The target was a CFEM domain-containing protein.

Target sequence: MKLTTLLAVTLATLAASQTINDVPKCAIPCLDDAIKSKTSCDVKDYKCVCKKENFRKVQGAATACVVQKCGSDVALQQVLPATRKLCAAQ

Starting nanobody, numbered sequentially like the target: QVQLQESGGGLVQPGGSLRLSCIASGRISDDANMGWFRQVPGKERTFVSGIRWDDGAAYYVNSVKGRFTISRDRAKNTVYLQMNSLKPEDTAVYYCAALEEFFGFSYWGQGTQVTVSS

Modelled complex:
């Protein structure tokens, strides 16, 4: 009983706390601007942003900015996987 | 779904130029980004250039800025890569790719060889 409770709490806490912090900070202004311009979501409302239609628009609009601000290696190897992981946790 | 076919590769001397083409079959979403990657044998595929399908916003890896130009023709469903001032280090197989799924590039061409040698 105690082990099962600890596992459930630990899994939820790890998923929530790690995903947003994994996004490189250079990408944050690009993502925020795309969220504002392409969706009706609040900028920090990742459940809204990660809905299929919203995230497609955000990714499409933000990619050029992220590549320019972070460089292509960081954009593709860090930002893209981190945003994928963030959205999978929602 | 989208199928991609590259053409325009070949052998060229340093300082020369090539123009790569990528014809897409099927619909490309307005939210899509199209791009070019390249691969040297034994190494990972690396990004070269991308373009937003809707408005044509282009972006480049630093090593090709000023030498390569990406463009697209929506009416022909085609993406181009104009490669000028080619260097031996540009030698690679070049792949066209489409970013149409939420989390990554999902469609790839078969590749076209570019060789820059004396």
């Amino acid at each position: 009983m105690k082990l099962t409770t600890l596992l459930a709490v630990t899994l939820a806490t790890l998923a929530a706390s790690q995903t947003i912090n994994d996004v490189p900070k250079c990408a944050i202004p690009c993502l925020d601007d795309a969220i504002k311009s392409k969706t009706s979501c609040d900028v920090k409302d990742y459940k809204c942003v990660c809905k299929k239609e919203n995230f497609r628009k955000v990714q499409g609009a933000a990619t050029a900015c992220v590549v320019q601000k972070c460089g292509s290696d960081v954009a593709l190897q860090q930002v893209l996987p981190a945003t994928r992981k963030l959205c999978a946790a929602q | 779904q989208v199928q991609l076919q590259e053409s325009g590769g070949g052998l060229v001397q340093p300082g020369g130029s090539l123009r790569l083409s990528c014809i897409a079959s099927g619909r490309i979403s307005d939210d899509a980004n199209m791009g070019w990657f390249r691969q040297v044998p034994g190494k990972e595929r690396t990004f070269v250039s991308g373009i937003r399908w809707d408005d044509g916003a282009a972006y480049y890896v630093n090593s090709v800025k000023g030498r390569f130009t990406i463009s697209r023709d929506r009416a022909k469903n085609t993406v181009y890569l104009q490669m000028n001032s080619l260097k031996p280090e540009d030698t690679a197989v070049y792949y066209c790719a489409a970013l149409e799924e939420f989390f990554g590039f999902s469609y790839w061409g078969q590749g076209t060889q570019v060789t820059v040698s004396s």

All structures were computed, and effects on binding were judged from those predictions, not measured.

The first candidate carried Phe102Leu + Gly104Lys in the binder's CDR3. Phe102 had rested against the target's Lys52 and Phe55, while Gly104 grazed its Leu80 and Arg84. Predicted affinity for the target was reduced, and no reliable pose emerged. A lysine near the target's Arg84 could have added crowding and charge repulsion, but the two replacements could not be separated.

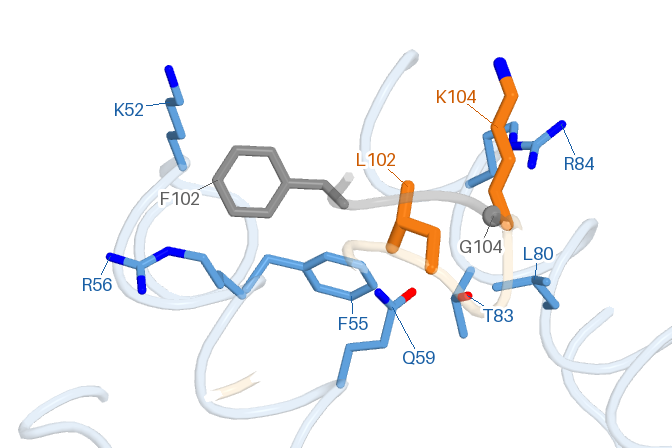
Phe102Leu + Gly104Lys overlaid on the reference pose near target Lys52, Phe55, Leu80 and Arg84, with old side chains gray, new ones orange and target residues blue. In every panel, a dashed line is a polar contact in that particular model; the text follows the consensus of the predictions, so the two can differ.

Ala57Ser changed a CDR2 residue that had no consistent contact with the target. It was expected to leave the complex about as strong as before. The serine found no steady partner either, which probably explained why the added hydroxyl mattered so little. The starting design remained the reference.

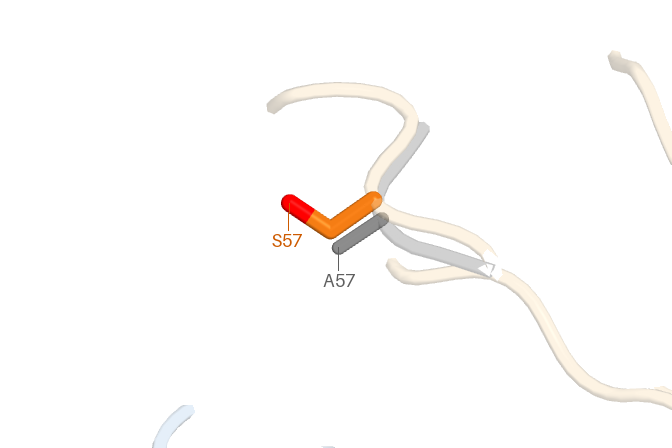
Ala57Ser, with no target residue close enough to be drawn.

Next came Tyr59Ala + Phe103Tyr. The binder's Tyr59, in CDR2, had lain across the target's Thr63, Ala64 and Val67, and Phe103, in CDR3, had met the target's Arg84 through packing and a backbone hydrogen bond. The predicted outcome was a large loss of affinity, with no dependable pose. Removing a ring from a mostly nonpolar patch was a plausible cause, though the new hydroxyl might also have contributed.

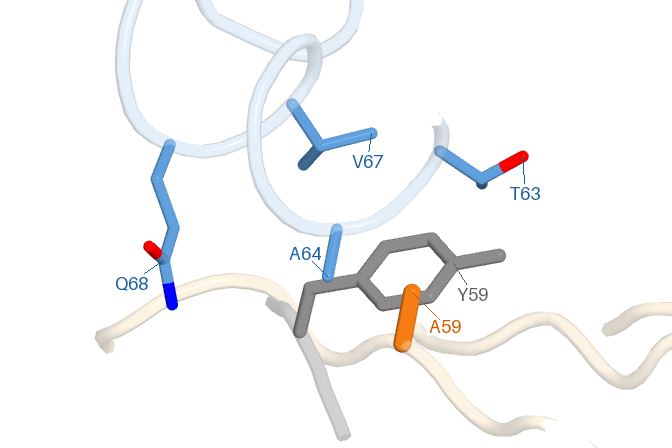
Tyr59Ala beside target Thr63, Ala64, Val67 and Gln68.

Phe103Met exchanged the ring that leaned on the target's Arg84 for a flexible nonpolar chain. Modelled engagement of the target persisted essentially unchanged. The methionine touched the target's Phe55, Thr83 and Arg84, with backbone hydrogen bonds to Gln59 and Arg84. A longer list of contacts did not amount to a better design, and the replacement was not kept.

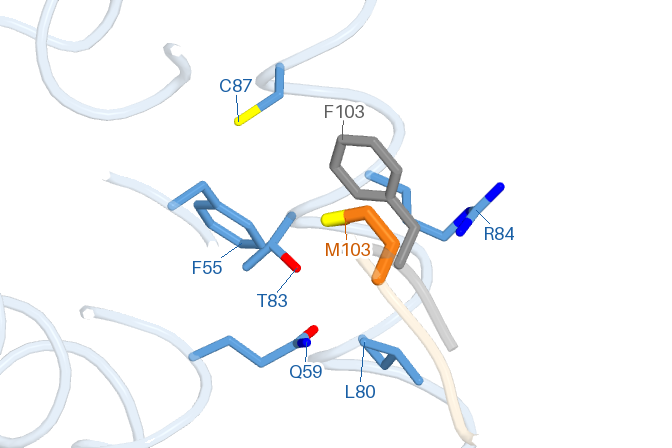
Phe103Met among target Phe55, Gln59, Thr83 and Arg84.

Tyr59Trp + Phe103Trp enlarged two binder rings, the first on the target's Thr63, Ala64 and Val67, the second on its Arg84. The prediction put this candidate far behind the reference, without a credible pose. Tryptophan kept the aromatic character but may have been too bulky at one or both sites.

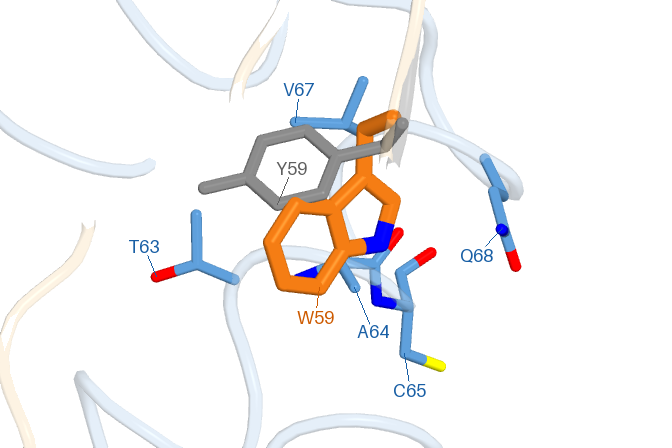
Tyr59Trp overlaid on the reference pose near target Thr63, Ala64 and Val67.

In Asp31Gln + Phe105Ala, the CDR1 aspartate had sat against the target's Arg56 and Lys57, and the CDR3 phenylalanine against its Leu76. Computed affinity fell sharply, and the binder could not be placed reliably. The pair removed a negative charge beside basic residues and a ring beside a leucine, and either loss could have been costly.

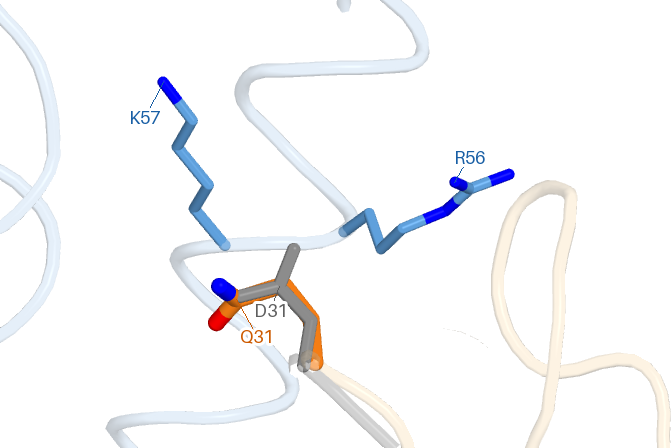
Asp31Gln beside target Arg56 and Lys57.

Ala57Ser + Leu99Met changed the binder's Ala57, which had no regular partner, and CDR3's Leu99, which lay against the target's Gln59. The pair was expected to strengthen the complex greatly, and both were carried forward in the new reference. Met99 reached the target's Thr63 as well as Gln59, Ser57 brushed the target's Ala64, and the binder's Gly104 gained a backbone hydrogen bond to that same Gln59. Since Ala57Ser alone had been neutral, methionine's longer reach was the likelier explanation, although the two might have cooperated.

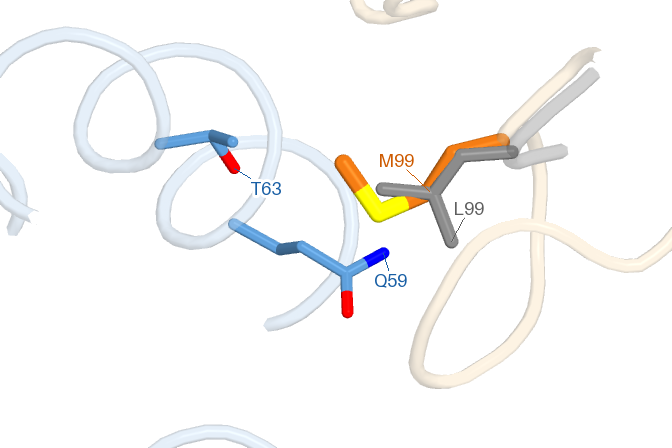
Leu99Met beside target Gln59 and Thr63.

Phe103Met was then tried in this reference, where the ring nestled among the target's Phe55, Thr83, Arg84 and Cys87. The predicted outcome was a loss of affinity. Methionine made only a backbone hydrogen bond to the target's Arg84, while Met99 lost its contact with Thr63 and Gly104 its bond to Gln59. A replacement that had been neutral earlier apparently became costly once the ring was well seated.

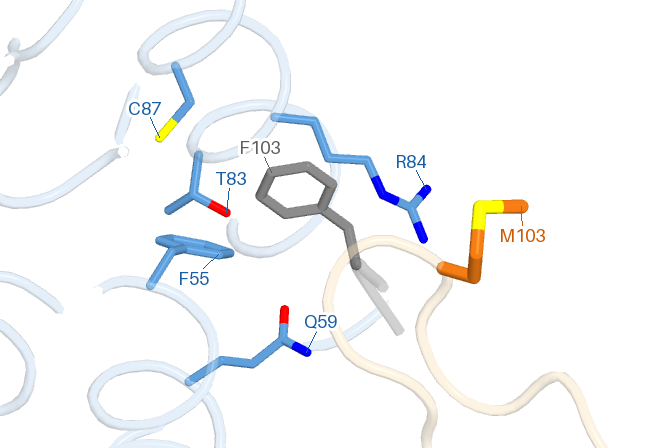
Phe103Met among target Phe55, Thr83, Arg84 and Cys87.

Asp54Gly + Gly104Met involved a CDR2 aspartate with no lasting target contact and the CDR3 glycine whose backbone bonded to the target's Gln59. Modelled engagement waned severely, leaving no trustworthy pose. A side chain at binder position 104 may have crowded the loop, though extra flexibility in CDR2 could not be excluded as a cause.

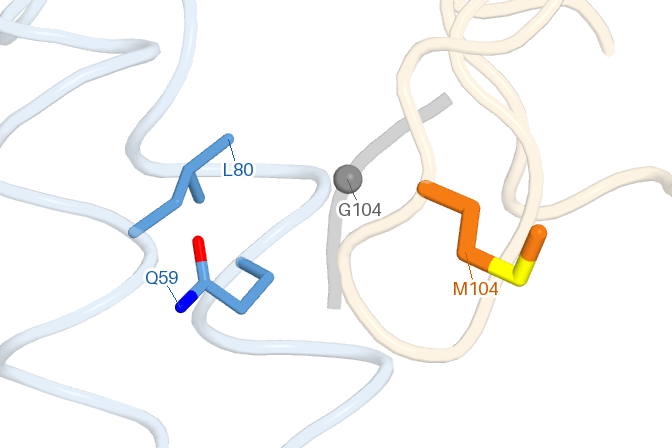
Gly104Met near target Gln59 and Leu80.

The next candidate was Tyr59Asn + Phe102Leu. The binder's tyrosine had covered the target's Thr63, Ala64 and Val67, whereas Phe102 by now only skimmed the target's Gln59. It came out far behind the reference in the prediction, with its placement unresolved. Small, polar asparagine seemed a poor substitute for a broad ring, but this pair alone could not assign the blame.

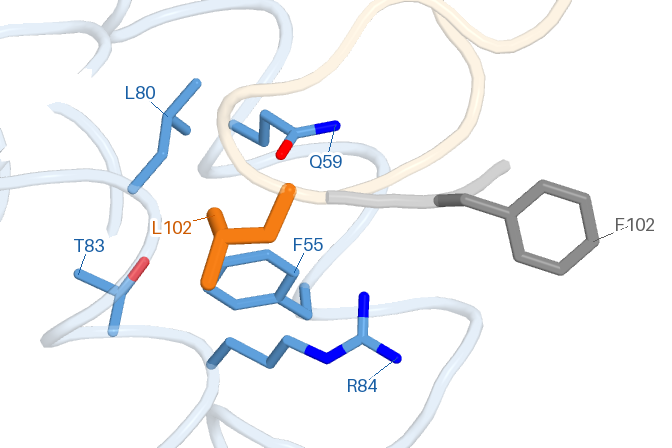
Phe102Leu overlaid on the reference pose near target Phe55, Gln59 and Leu80.

Gly104Gln, on its own, gave a side chain to the binder glycine that was hydrogen-bonded to the target's Gln59. Predicted affinity was greatly reduced. The glutamine found no stable contact and the pose shifted, parting the binder's Asp31, Arg52 and Met99 from the target's Lys57, Ala61 and Gln59, respectively. Together with the lysine and methionine candidates, this suggested that the loop needed glycine's small size or backbone freedom.

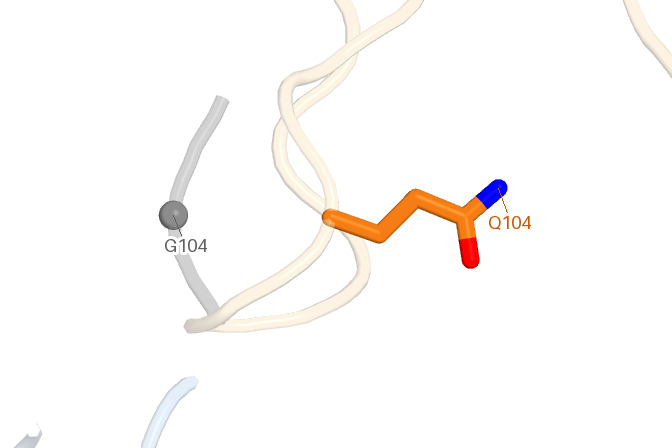
Gly104Gln, with the old binder overlaid on the new pose and no target residue close enough to be drawn.

Asp31Gln + Arg52Met neutralized two binder charges. Asp31 had touched the target's Arg56 and Lys57, forming a salt bridge with the former. Arg52, in CDR2, had lain on the target's Gly60 and Ala61, near the like charge of Lys38. The pair was expected to weaken the complex greatly, and no convincing pose was found. Any relief from repulsion was apparently outweighed by losing the salt bridge, the arginine's fit, or both.

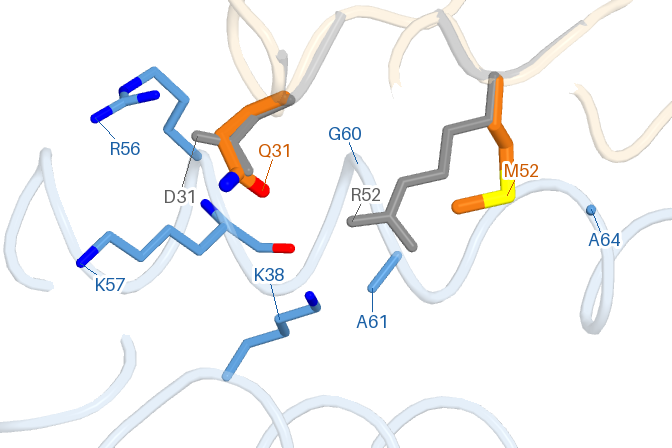
Asp31Gln + Arg52Met overlaid on the reference pose near target Lys38, Arg56, Lys57, Gly60 and Ala61.

Phe102Leu was next made alone, replacing the binder ring that skimmed the target's Gln59. The predicted outcome was a gain of affinity, and this candidate became the reference. Leucine settled against the target's Lys52, Phe55 and Arg56, probably fitting the ring and the aliphatic stems better, even though Gly104 lost its hydrogen bond. In hindsight, the two earlier setbacks involving Phe102Leu pointed to its companions, Gly104Lys and Tyr59Asn.

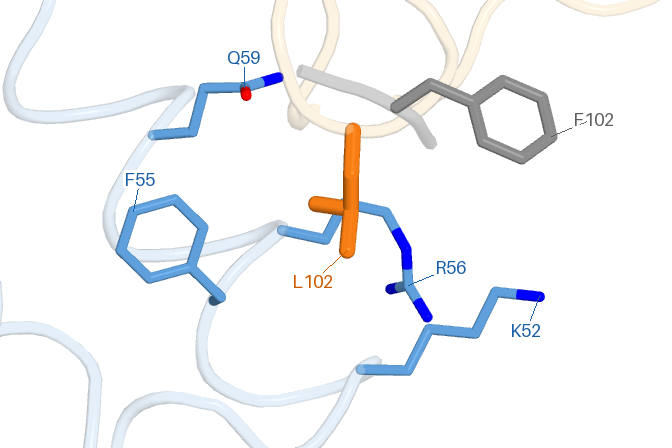
Phe102Leu among target Lys52, Phe55, Arg56 and Gln59.

Arg52Gly removed the binder side chain that lay over the target's Gly60 and Ala61, close to Lys38. Computed engagement of the target waned drastically. The binder adopted a different pose, in which the glycine made only glancing contact with the target's Arg56. Despite the nearby positive charge, arginine seemed to help hold the binder's orientation.

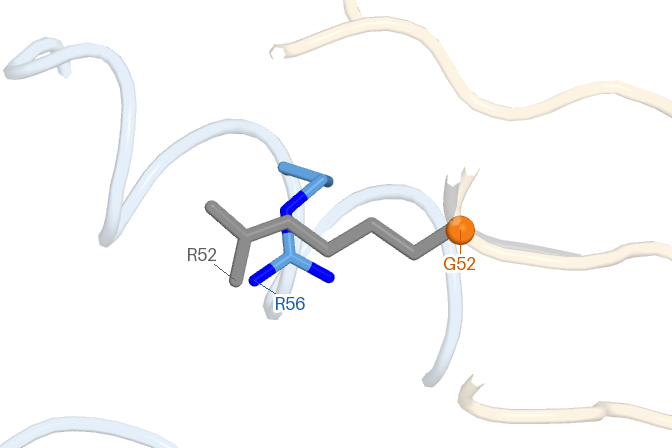
Arg52Gly near target Arg56, with the old binder overlaid on the new pose.

Tyr59Asn + Leu102Phe replaced the binder's tyrosine on the target's Thr63, Ala64 and Val67, and its leucine on the target's Lys52, Phe55 and Arg56. This candidate was predicted to fall far behind the reference and yielded no reliable pose. It differed from the previous reference only by Tyr59Asn, so asparagine had now undone the modelled complex with either residue at binder position 102.

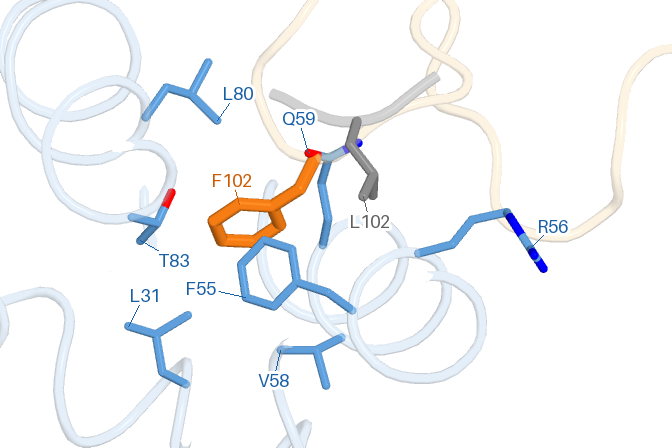
Leu102Phe overlaid on the reference pose near target Phe55, Arg56 and Gln59.

In Tyr59Met + Phe103Tyr, the binder's Tyr59 again started from the target's Thr63, Ala64 and Val67. Phe103 had occupied the site formed by the target's Phe55, Thr83, Arg84 and Cys87, with a backbone hydrogen bond to Gln59. Predicted affinity dropped steeply, and the pose was uncertain. Methionine may have lacked the tyrosine's flat face, or the added hydroxyl may have fitted poorly. Neither was tried alone.

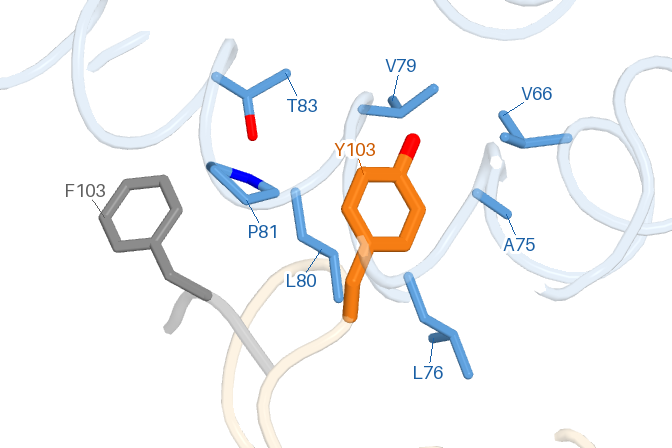
Phe103Tyr overlaid on the reference pose near target Leu76, Val79, Leu80 and Thr83.

Phe103Ile put a branched aliphatic side chain in place of the ring held by the target's Phe55, Thr83, Arg84 and Cys87. It was expected to weaken the complex greatly. Isoleucine lost that packing and made just a backbone hydrogen bond to the target's Arg84. As with methionine in the previous reference, being nonpolar did not seem to be enough, and shape probably mattered.

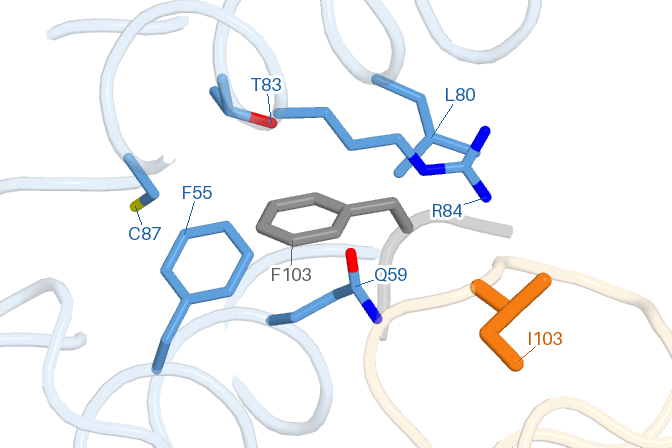
Phe103Ile among target Phe55, Thr83, Arg84 and Cys87.

Leu102Asp introduced a negative charge where the binder's leucine touched the target's Lys52, Phe55 and Arg56. The predicted outcome was a loss of affinity. Aspartate formed no salt bridge, only a backbone hydrogen bond to the target's Gln59. Gly104 regained its bond to that glutamine, but Phe103 lost its own, and the binder's Asn33 no longer touched the target's Thr63. Although flanked by basic residues, this site appeared to reward nonpolar packing over charge.

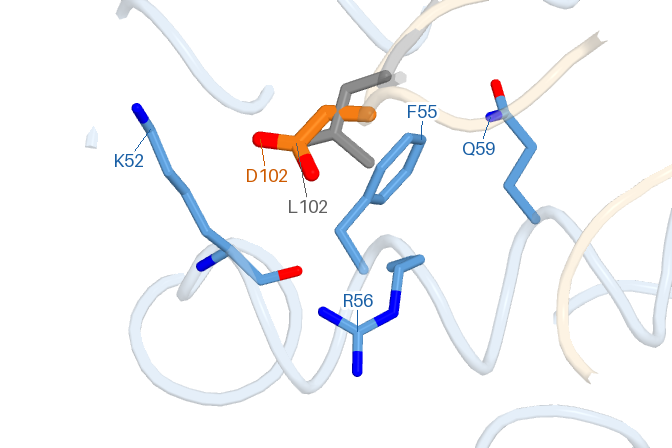
Leu102Asp among target Lys52, Phe55, Arg56 and Gln59.

The best design overall therefore carried Ala57Ser + Leu99Met + Phe102Leu. It had a confidently modelled interface and was predicted to bind far better than the starting nanobody.

Final sequence: QVQLQESGGGLVQPGGSLRLSCIASGRISDDANMGWFRQVPGKERTFVSGIRWDDGSAYYVNSVKGRFTISRDRAKNTVYLQMNSLKPEDTAVYYCAAMEELFGFSYWGQGTQVTVSS

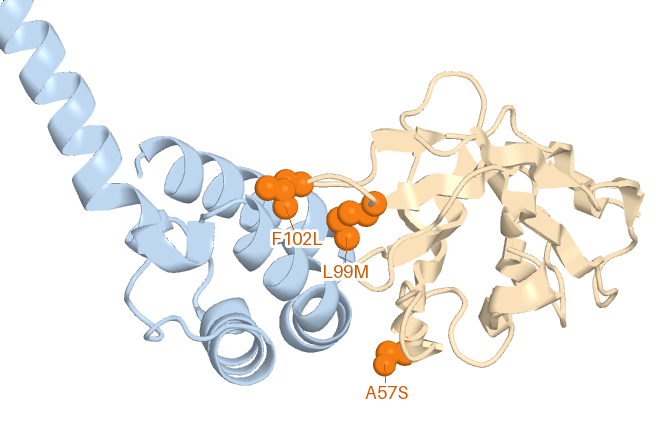
The final complex, with the target pale blue, the binder pale orange and the side chains that differ from the start as orange spheres.

The predictions favored a CDR3 that fitted nonpolar side chains closely to the target's helices: methionine at binder position 99 reaching Gln59 and Thr63, leucine at 102 against Lys52, Phe55 and Arg56, and phenylalanine at 103 among Phe55, Thr83, Arg84 and Cys87, followed by glycine at 104. In CDR2, they favored tyrosine at 59 over the target's Thr63, Ala64 and Val67, and arginine at 52 over its Gly60 and Ala61. Ser57 was retained without evidence of a benefit of its own.

Other contacts had less direct support. The binder's Asp31, beside the target's Arg56 and Lys57, and Phe105, on its Leu76, were changed only in pairs. Never varied were the binder's Asn33 and Glu101, hydrogen-bonded to the target's Gly60 and Gln59, and its framework Phe37 and Phe47, which covered the target's Leu76, with Phe47 also touching Ser72.

The predictions argued against a side chain at binder position 104, giving up the rings at 59 or 103, aspartate at 102, and stripping away Arg52 merely because a like charge lay nearby. Across these candidates, close packing was a better guide to predicted affinity than an extra hydrogen bond.